A tryptophan stands on a helical surface of the target, vacuolar protein sorting-associated protein 24 homolog 1 from Petrosaviidae, among leucines and isoleucines bordered by polar and charged residues. The binder is a 71-residue minibinder.

Target sequence: METVKSLLKPKPTPQQQLREWQRRLRNEGRNIDRQIRDVQREEKKVEKAIREAAKRNDMGSAKALAMEVVRSRKAVNRLYENKAQLNSISMHLGEIVGTNN

Starting binder: SSKQARKLRRLIRKLINKAKSKRRIAIRNLEEESDDGDSDSSRLDRILIPNSRVMLPMFRKLEELLDELFQ

Structure prediction before any mutation:
């Protein structure tokens, strides 16, 4: 409606730039959440394939698929680490903005 | 807040150095691997590679902003 002051101030202030970065970090965190879900969904399919290979005594395929699960779990751990890094930065940015500096 | 900005700069610098170190290790490992389709068969690379391409430039841009704002 009539928030004319913010519309008349097109150049971002330092505080606005920091808040925009907080939003960027939150958006990237949501992207990482999606990536984690994608990896875990594929891992579930691979686990099912392991059981099917074991039922038909295809132990070579079962072993290869199990190695894929190990790699998938390492990938999820790395994604969680990246998300934690983004969250830590976002919290520090919030502290800076909240002190009116 | 000057204290908080210094803390954040140190954190970001540490993360930048860690990301540079991980990239050097990854490049060295690729040079030791065959160029055969091992990297082509990994669906995890489609997920992980784009993430690493975003994180380091983002940290550097944020470090530059903090340096500009909190001399």
């Amino acid at each position: 409606m009539e928030t004319v002051k913010s519309l008349l101030k097109p150049k971002p202030t330092p505080q606005q730039q920091l808040r925009e970065w907080q939003r960027r970090l939150r958006n990237e965190g949501r992207n990482i959440d999606r990536q984690i879900r994608d990896v875990q969904r594929e891992e579930k399919k691979v686990e099912k394939a392991i059981r099917e290979a074991a039922k038909r005594n295809d132990m070579g395929s079962a072993k290869a698929l199990a190695m894929e699960v190990v790699r998938s779990r390492k990938a999820v751990n790395r994604l969680y680490e990246n998300k934690a890094q983004l969250n830590s930065i976002s919290m520090h940015l919030g502290e800076i903005v909240g002190t009116n500096n | 807040s000057s204290k908080q900005a210094r803390k954040l700069r140190r954190l970001i610098r540490k993360l930048i150095n860690k990301a540079k170190s991980k990239r050097r290790i990854a490049i060295r490992n690729l040079e030791e691997e065959s160029d055969d389709g091992d990297s082509d068969s990994s669906r995890l690379d489609r997920i992980l590679i784009p993430n690493s391409r975003v994180m380091l430039p983002m940290f550097r841009k944020l470090e530059e902003l903090l340096d500009e704002l909190f001399q």

All structures and effects on binding described here are computational predictions, not measurements.

The tryptophan is target W21, and the binder's second helix lays M58, K61, L62 and L65 against it. On the binder's first helix, L8 meets target I89, H92, L93 and I96. Each variant mutates the incumbent, meaning the best binder so far.

F to W at position 59 is predicted to improve binding. The phenylalanine, on the second helix, rests against target I89, while the larger indole also reaches L25 and L86. Covering more of this nonpolar patch plausibly outweighs losses elsewhere, including the hydrogen bond from binder N51 to target Q35. This variant becomes the incumbent.

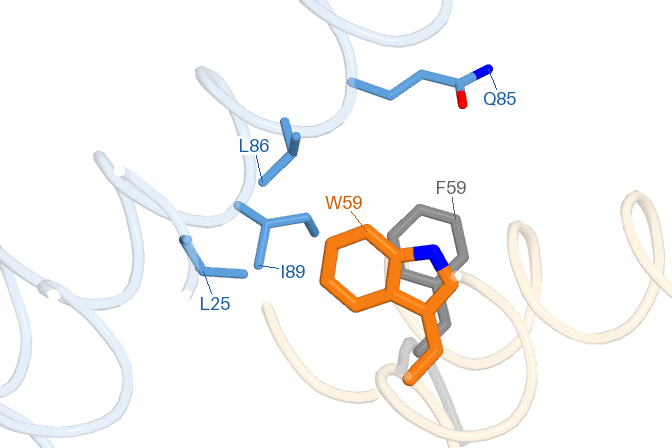
F to W at position 59 beside target L25, Q85, L86 and I89, with the old side chain gray, the new one orange and target residues blue. The close-ups each come from a single predicted structure, whose polar contacts are dashed; the description keeps to bonds found in a majority of the models.

K to A at position 61 with L to Y at position 69 likely gives a poorer interface. The alanine still touches target W21, though with less surface to offer, and the tyrosine keeps P14 but loses L18. Either could be responsible, and neither is kept.

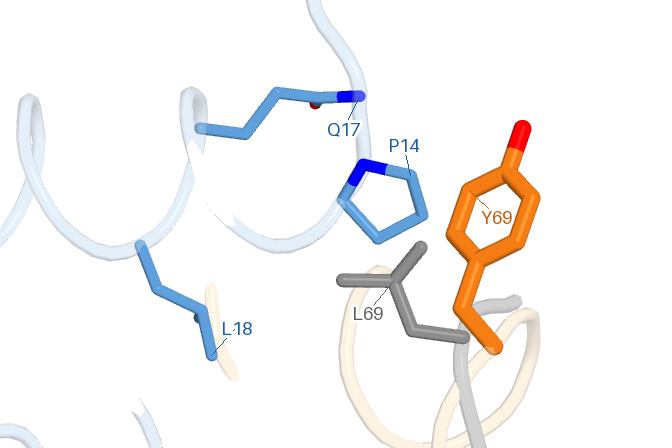
L to Y at position 69, with target P14, Q17 and L18.

Combining D to S at position 40, R to K at position 43 and K to Y at position 61 is expected to weaken binding greatly. In the incumbent, D40 grazes target E68, R43 forms a salt bridge with E42, and K61 lies against W21. The variant has no reliably placed complex, so its contacts cannot explain the result.

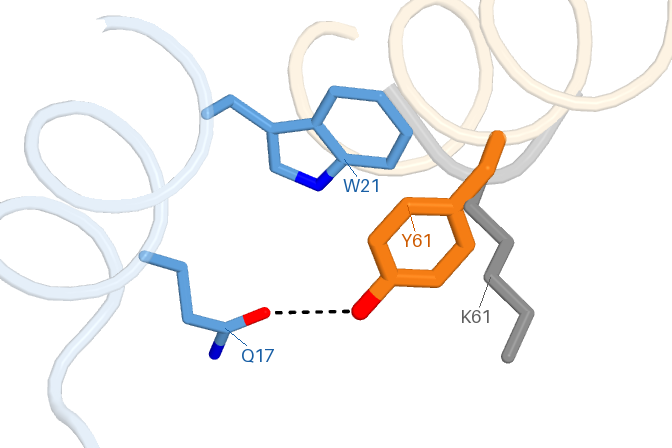
K to Y at position 61, with target Q17 and W21.

With L to G at position 65 and F to L at position 70, the binder is modelled to bind far more loosely. Its L65 touches target Q17 and its F70 touches I96, but neither replacement holds a steady contact. Lost packing is a likely cause, and glycine may also destabilize the end of the helix.

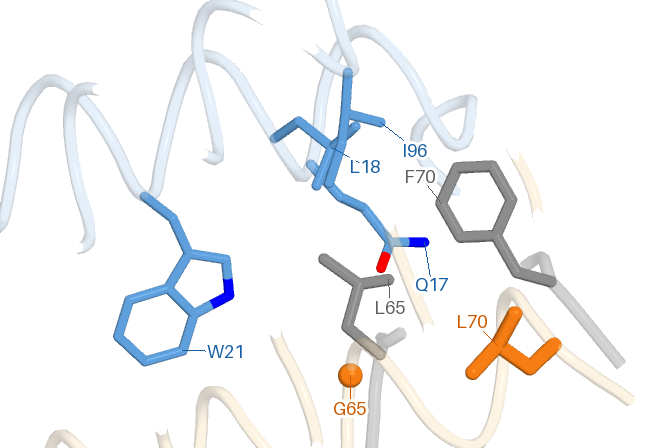
L to G at position 65 and F to L at position 70, with target Q17, L18, W21 and I96.

A to V at position 5 with K to H at position 7 is expected to strengthen the complex. On the first helix, valine settles against target I96, which alanine only brushes, while histidine makes less contact with H92 than lysine does. The added nonpolar packing is an appealing explanation, although the mutations are not tested apart. Both join the incumbent.

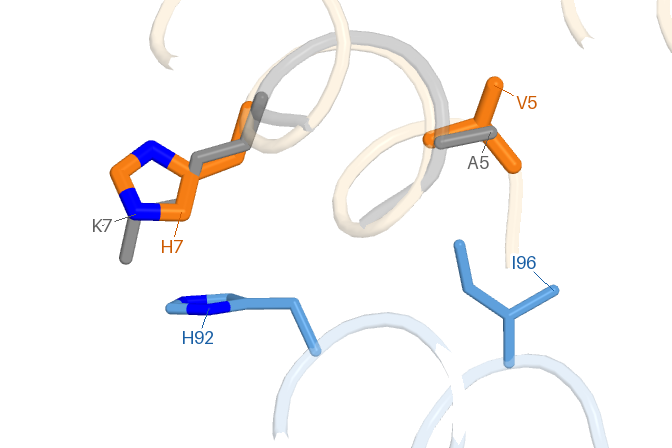
A to V at position 5 and K to H at position 7, with target H92 and I96.

L to F at position 62 yields a binder predicted to grip less firmly. The ring keeps the leucine's contacts with target W21 and L93 and adds I89, but binder M55 loses N82 and L86. Extra bulk here may shift the helix and spoil packing farther along, so the leucine stays.

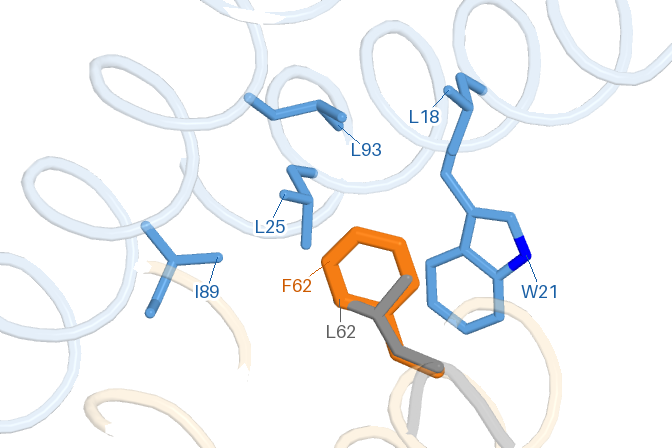
L to F at position 62, with target L18, W21, L25, I89 and L93.

L to F at position 8 makes the computed binding much worse. Both side chains touch target I89, H92, L93 and I96, while binder F70 loses target L18 in the variant. These contacts hardly explain so large a drop, though the rigid ring may fit poorly where leucine sits comfortably.

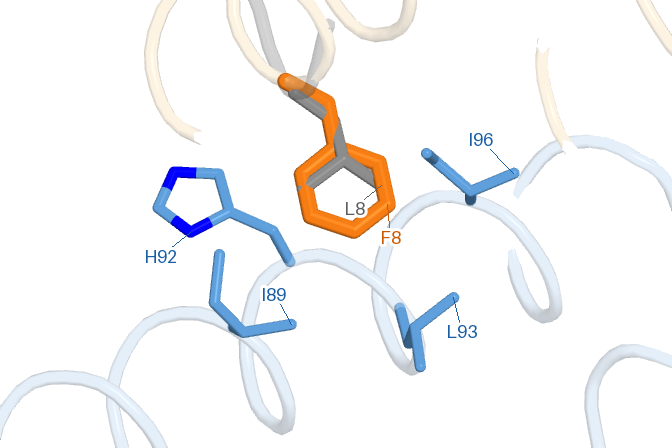
L to F at position 8, with target I89, H92, L93 and I96.

For L to I at position 48, the interface is likely about as good as the incumbent's. The isoleucine, on the second helix, keeps target A75 but loses L79, and neighboring binder I47 loses Q35. The site appears to tolerate either shape, and the leucine is retained.

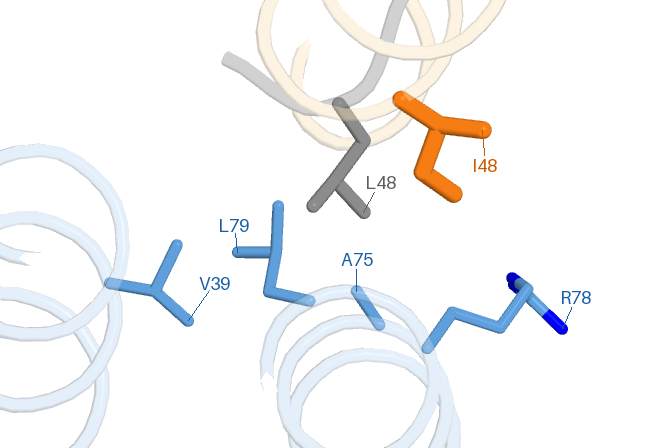
L to I at position 48, with target V39, A75, R78 and L79.

A variant with L to T at position 8, L to N at position 15 and W to I at position 59 is predicted to bind far more weakly. All the original side chains converge on target I89, and the replacements are smaller or more polar. No dependable binding arrangement emerges, perhaps because so much nonpolar surface disappears at once.

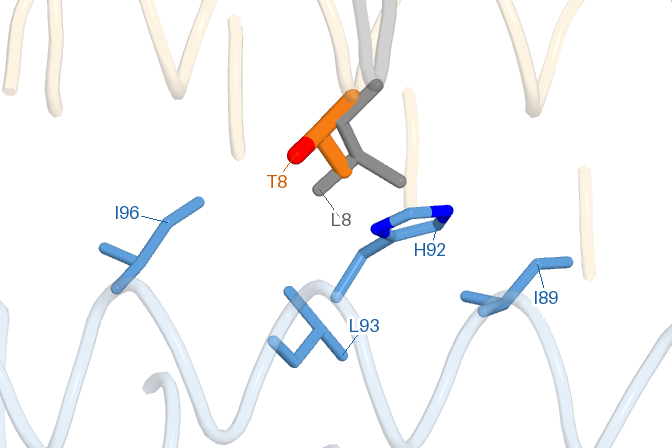
L to T at position 8, with target I89, H92, L93 and I96.

With Q to Y at position 4, L to N at position 8 and L to N at position 66, predicted binding is much looser. Binder Q4 only skims target E95 and I96, and L66 skims L18, whereas L8 is well engaged. An amide at position 8 is therefore the natural suspect, but the complex is too uncertain to assign a cause.

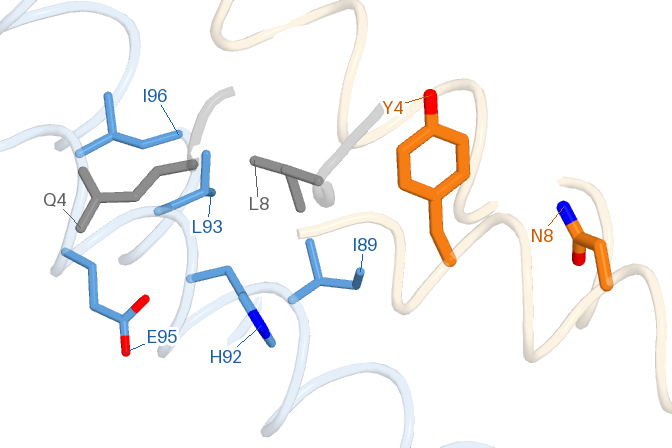
Q to Y at position 4 and L to N at position 8, laid onto the incumbent's pose, with target I89, H92, L93, E95 and I96.

P to D at position 50 is expected to strengthen the complex. Neither residue makes steady contact with the target, so the effect is probably indirect. Proline lacks the backbone NH needed for helical hydrogen bonding, and replacing it may let the second helix seat differently. Binder L48 gains target R78, V54 gains E28 and R43 packs against E42, while I47 loses V39. The aspartate is carried forward.

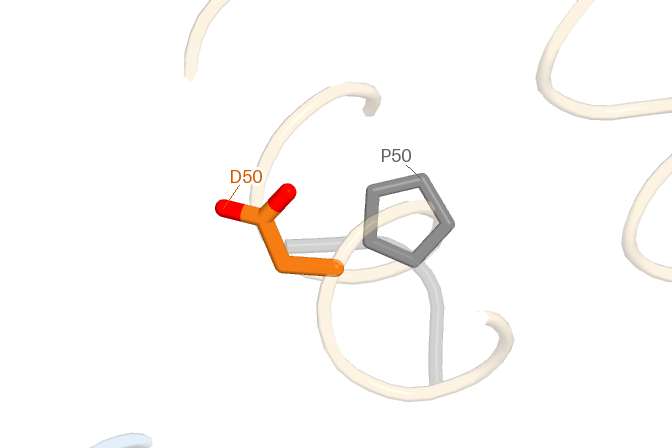
P to D at position 50, with the old binder laid onto the new pose and no target residue close enough to draw.

L to K at position 15 with L to M at position 65 gives a weaker modelled grip. The lysine still meets target Q85 and I89, but brings a charge toward a nonpolar patch. The methionine trades Q17 for L18 and W21. The charge may be the liability, though the pairing leaves that open, and both leucines stay.

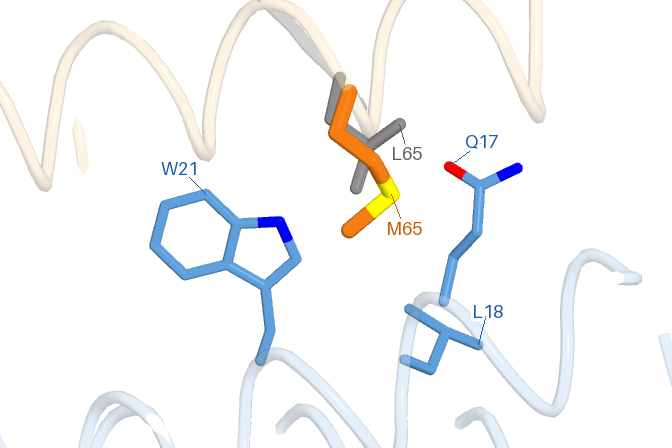
L to M at position 65, with target Q17, L18 and W21.

Together, K to E at position 18, D to I at position 40 and L to M at position 62 worsen predicted binding. The charge reversal replaces a salt bridge to target E81 with a hydrogen bond to Q85. The isoleucine removes a like-charge pairing with E68 and gains packing, while the methionine adds L25 and I89 to W21 and L93. These gains may not repay the lost bridge and the lost hydrogen bond between binder N51 and target Q35.

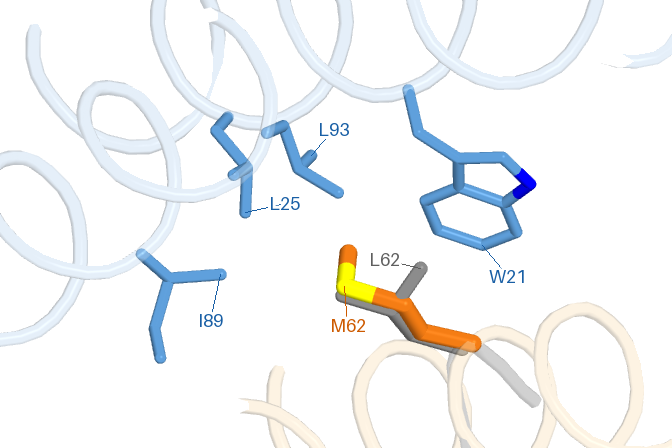
L to M at position 62, with target W21, L25, I89 and L93.

The interface is likely far poorer with N to A at position 51, V to L at position 54 and M to V at position 58. Alanine cannot make the asparagine's hydrogen bonds to target Q35 and N82, and the leucine loses the contact of binder V54 with E28. The short valine at position 58 touches W21 and E28 but misses the methionine's partners R24, L25 and L86. The losses probably compound along the middle of the helix.

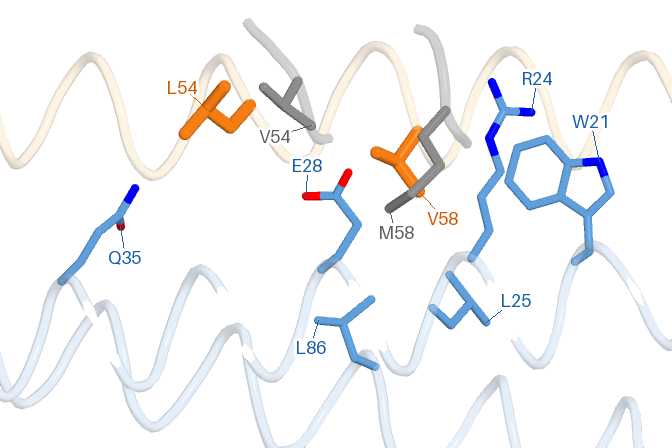
V to L at position 54 and M to V at position 58, with target W21, R24, L25, E28, Q35 and L86.

A variant with I to L at position 12, K to Q at position 22 and W to Y at position 59 is predicted to bind more strongly. The leucine packs against target I89, which isoleucine barely reaches, and the glutamine exchanges a salt bridge with E81 for contact with R78. The tyrosine gives up L25 but keeps L86 and I89 and hydrogen bonds to Q85, which may suit a nonpolar patch with a polar rim. No mutation can be credited alone, and all enter the incumbent.

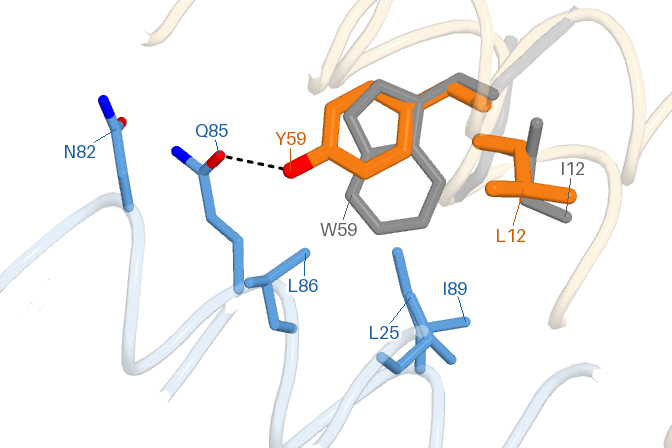
I to L at position 12 and W to Y at position 59, with target L25, N82, Q85, L86 and I89.

With S to G at position 39, M to L at position 58 and L to F at position 62, computed binding is far looser. Position 39, in a loop, has no steady target contact either way, and L58 keeps the methionine's partners, target W21, R24, L25 and E28. Binder F62 again adds I89, while M55 loses N82 and Y59 loses L86. This echoes the earlier suggestion of crowding, though the other mutations may contribute.

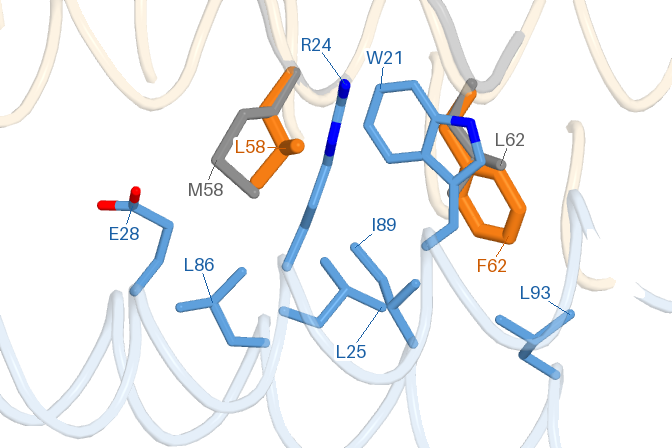
M to L at position 58 and L to F at position 62, with target W21, R24, L25, E28, L86, I89 and L93.

The best design thus carries V5, H7, L12, Q22, D50 and Y59. Its interface is confidently modelled, and it is predicted to bind far better than the starting binder.

Final binder: SSKQVRHLRRLLRKLINKAKSQRRIAIRNLEEESDDGDSDSSRLDRILIDNSRVMLPMYRKLEELLDELFQ

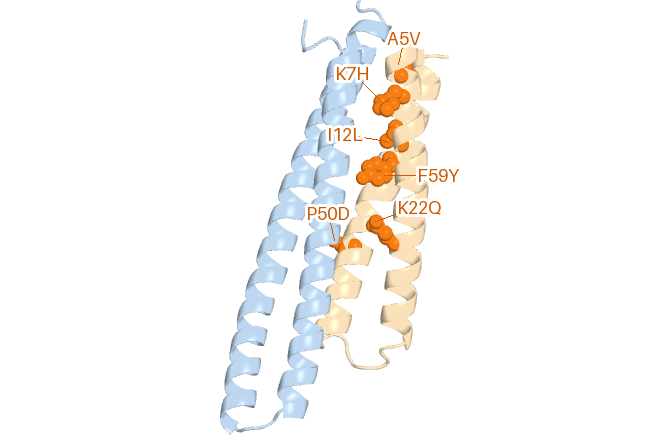
The final complex, with the target pale blue, the binder pale orange and side chains that differ from the start as orange spheres.

The predictions favor closely fitted nonpolar side chains over the target's W21 and I89 patches. Leucine suits binder positions 8 and 62, where phenylalanine fares worse even without losing any of the leucine's partners. Position 59 benefits from a large or hydrogen-bonding aromatic beside target L86 and I89. With less certainty, since the evidence comes from combined mutations, the predictions favor V5, L12, L15, M58, L65, L69 and F70 for packing, N51 for hydrogen bonds to target Q35 and N82, and K18 opposite target E81. Position 48 accepts leucine or isoleucine. The features to avoid are proline at position 50, aromatic bulk at positions 8 and 62, and probably small or polar replacements for the main nonpolar contacts.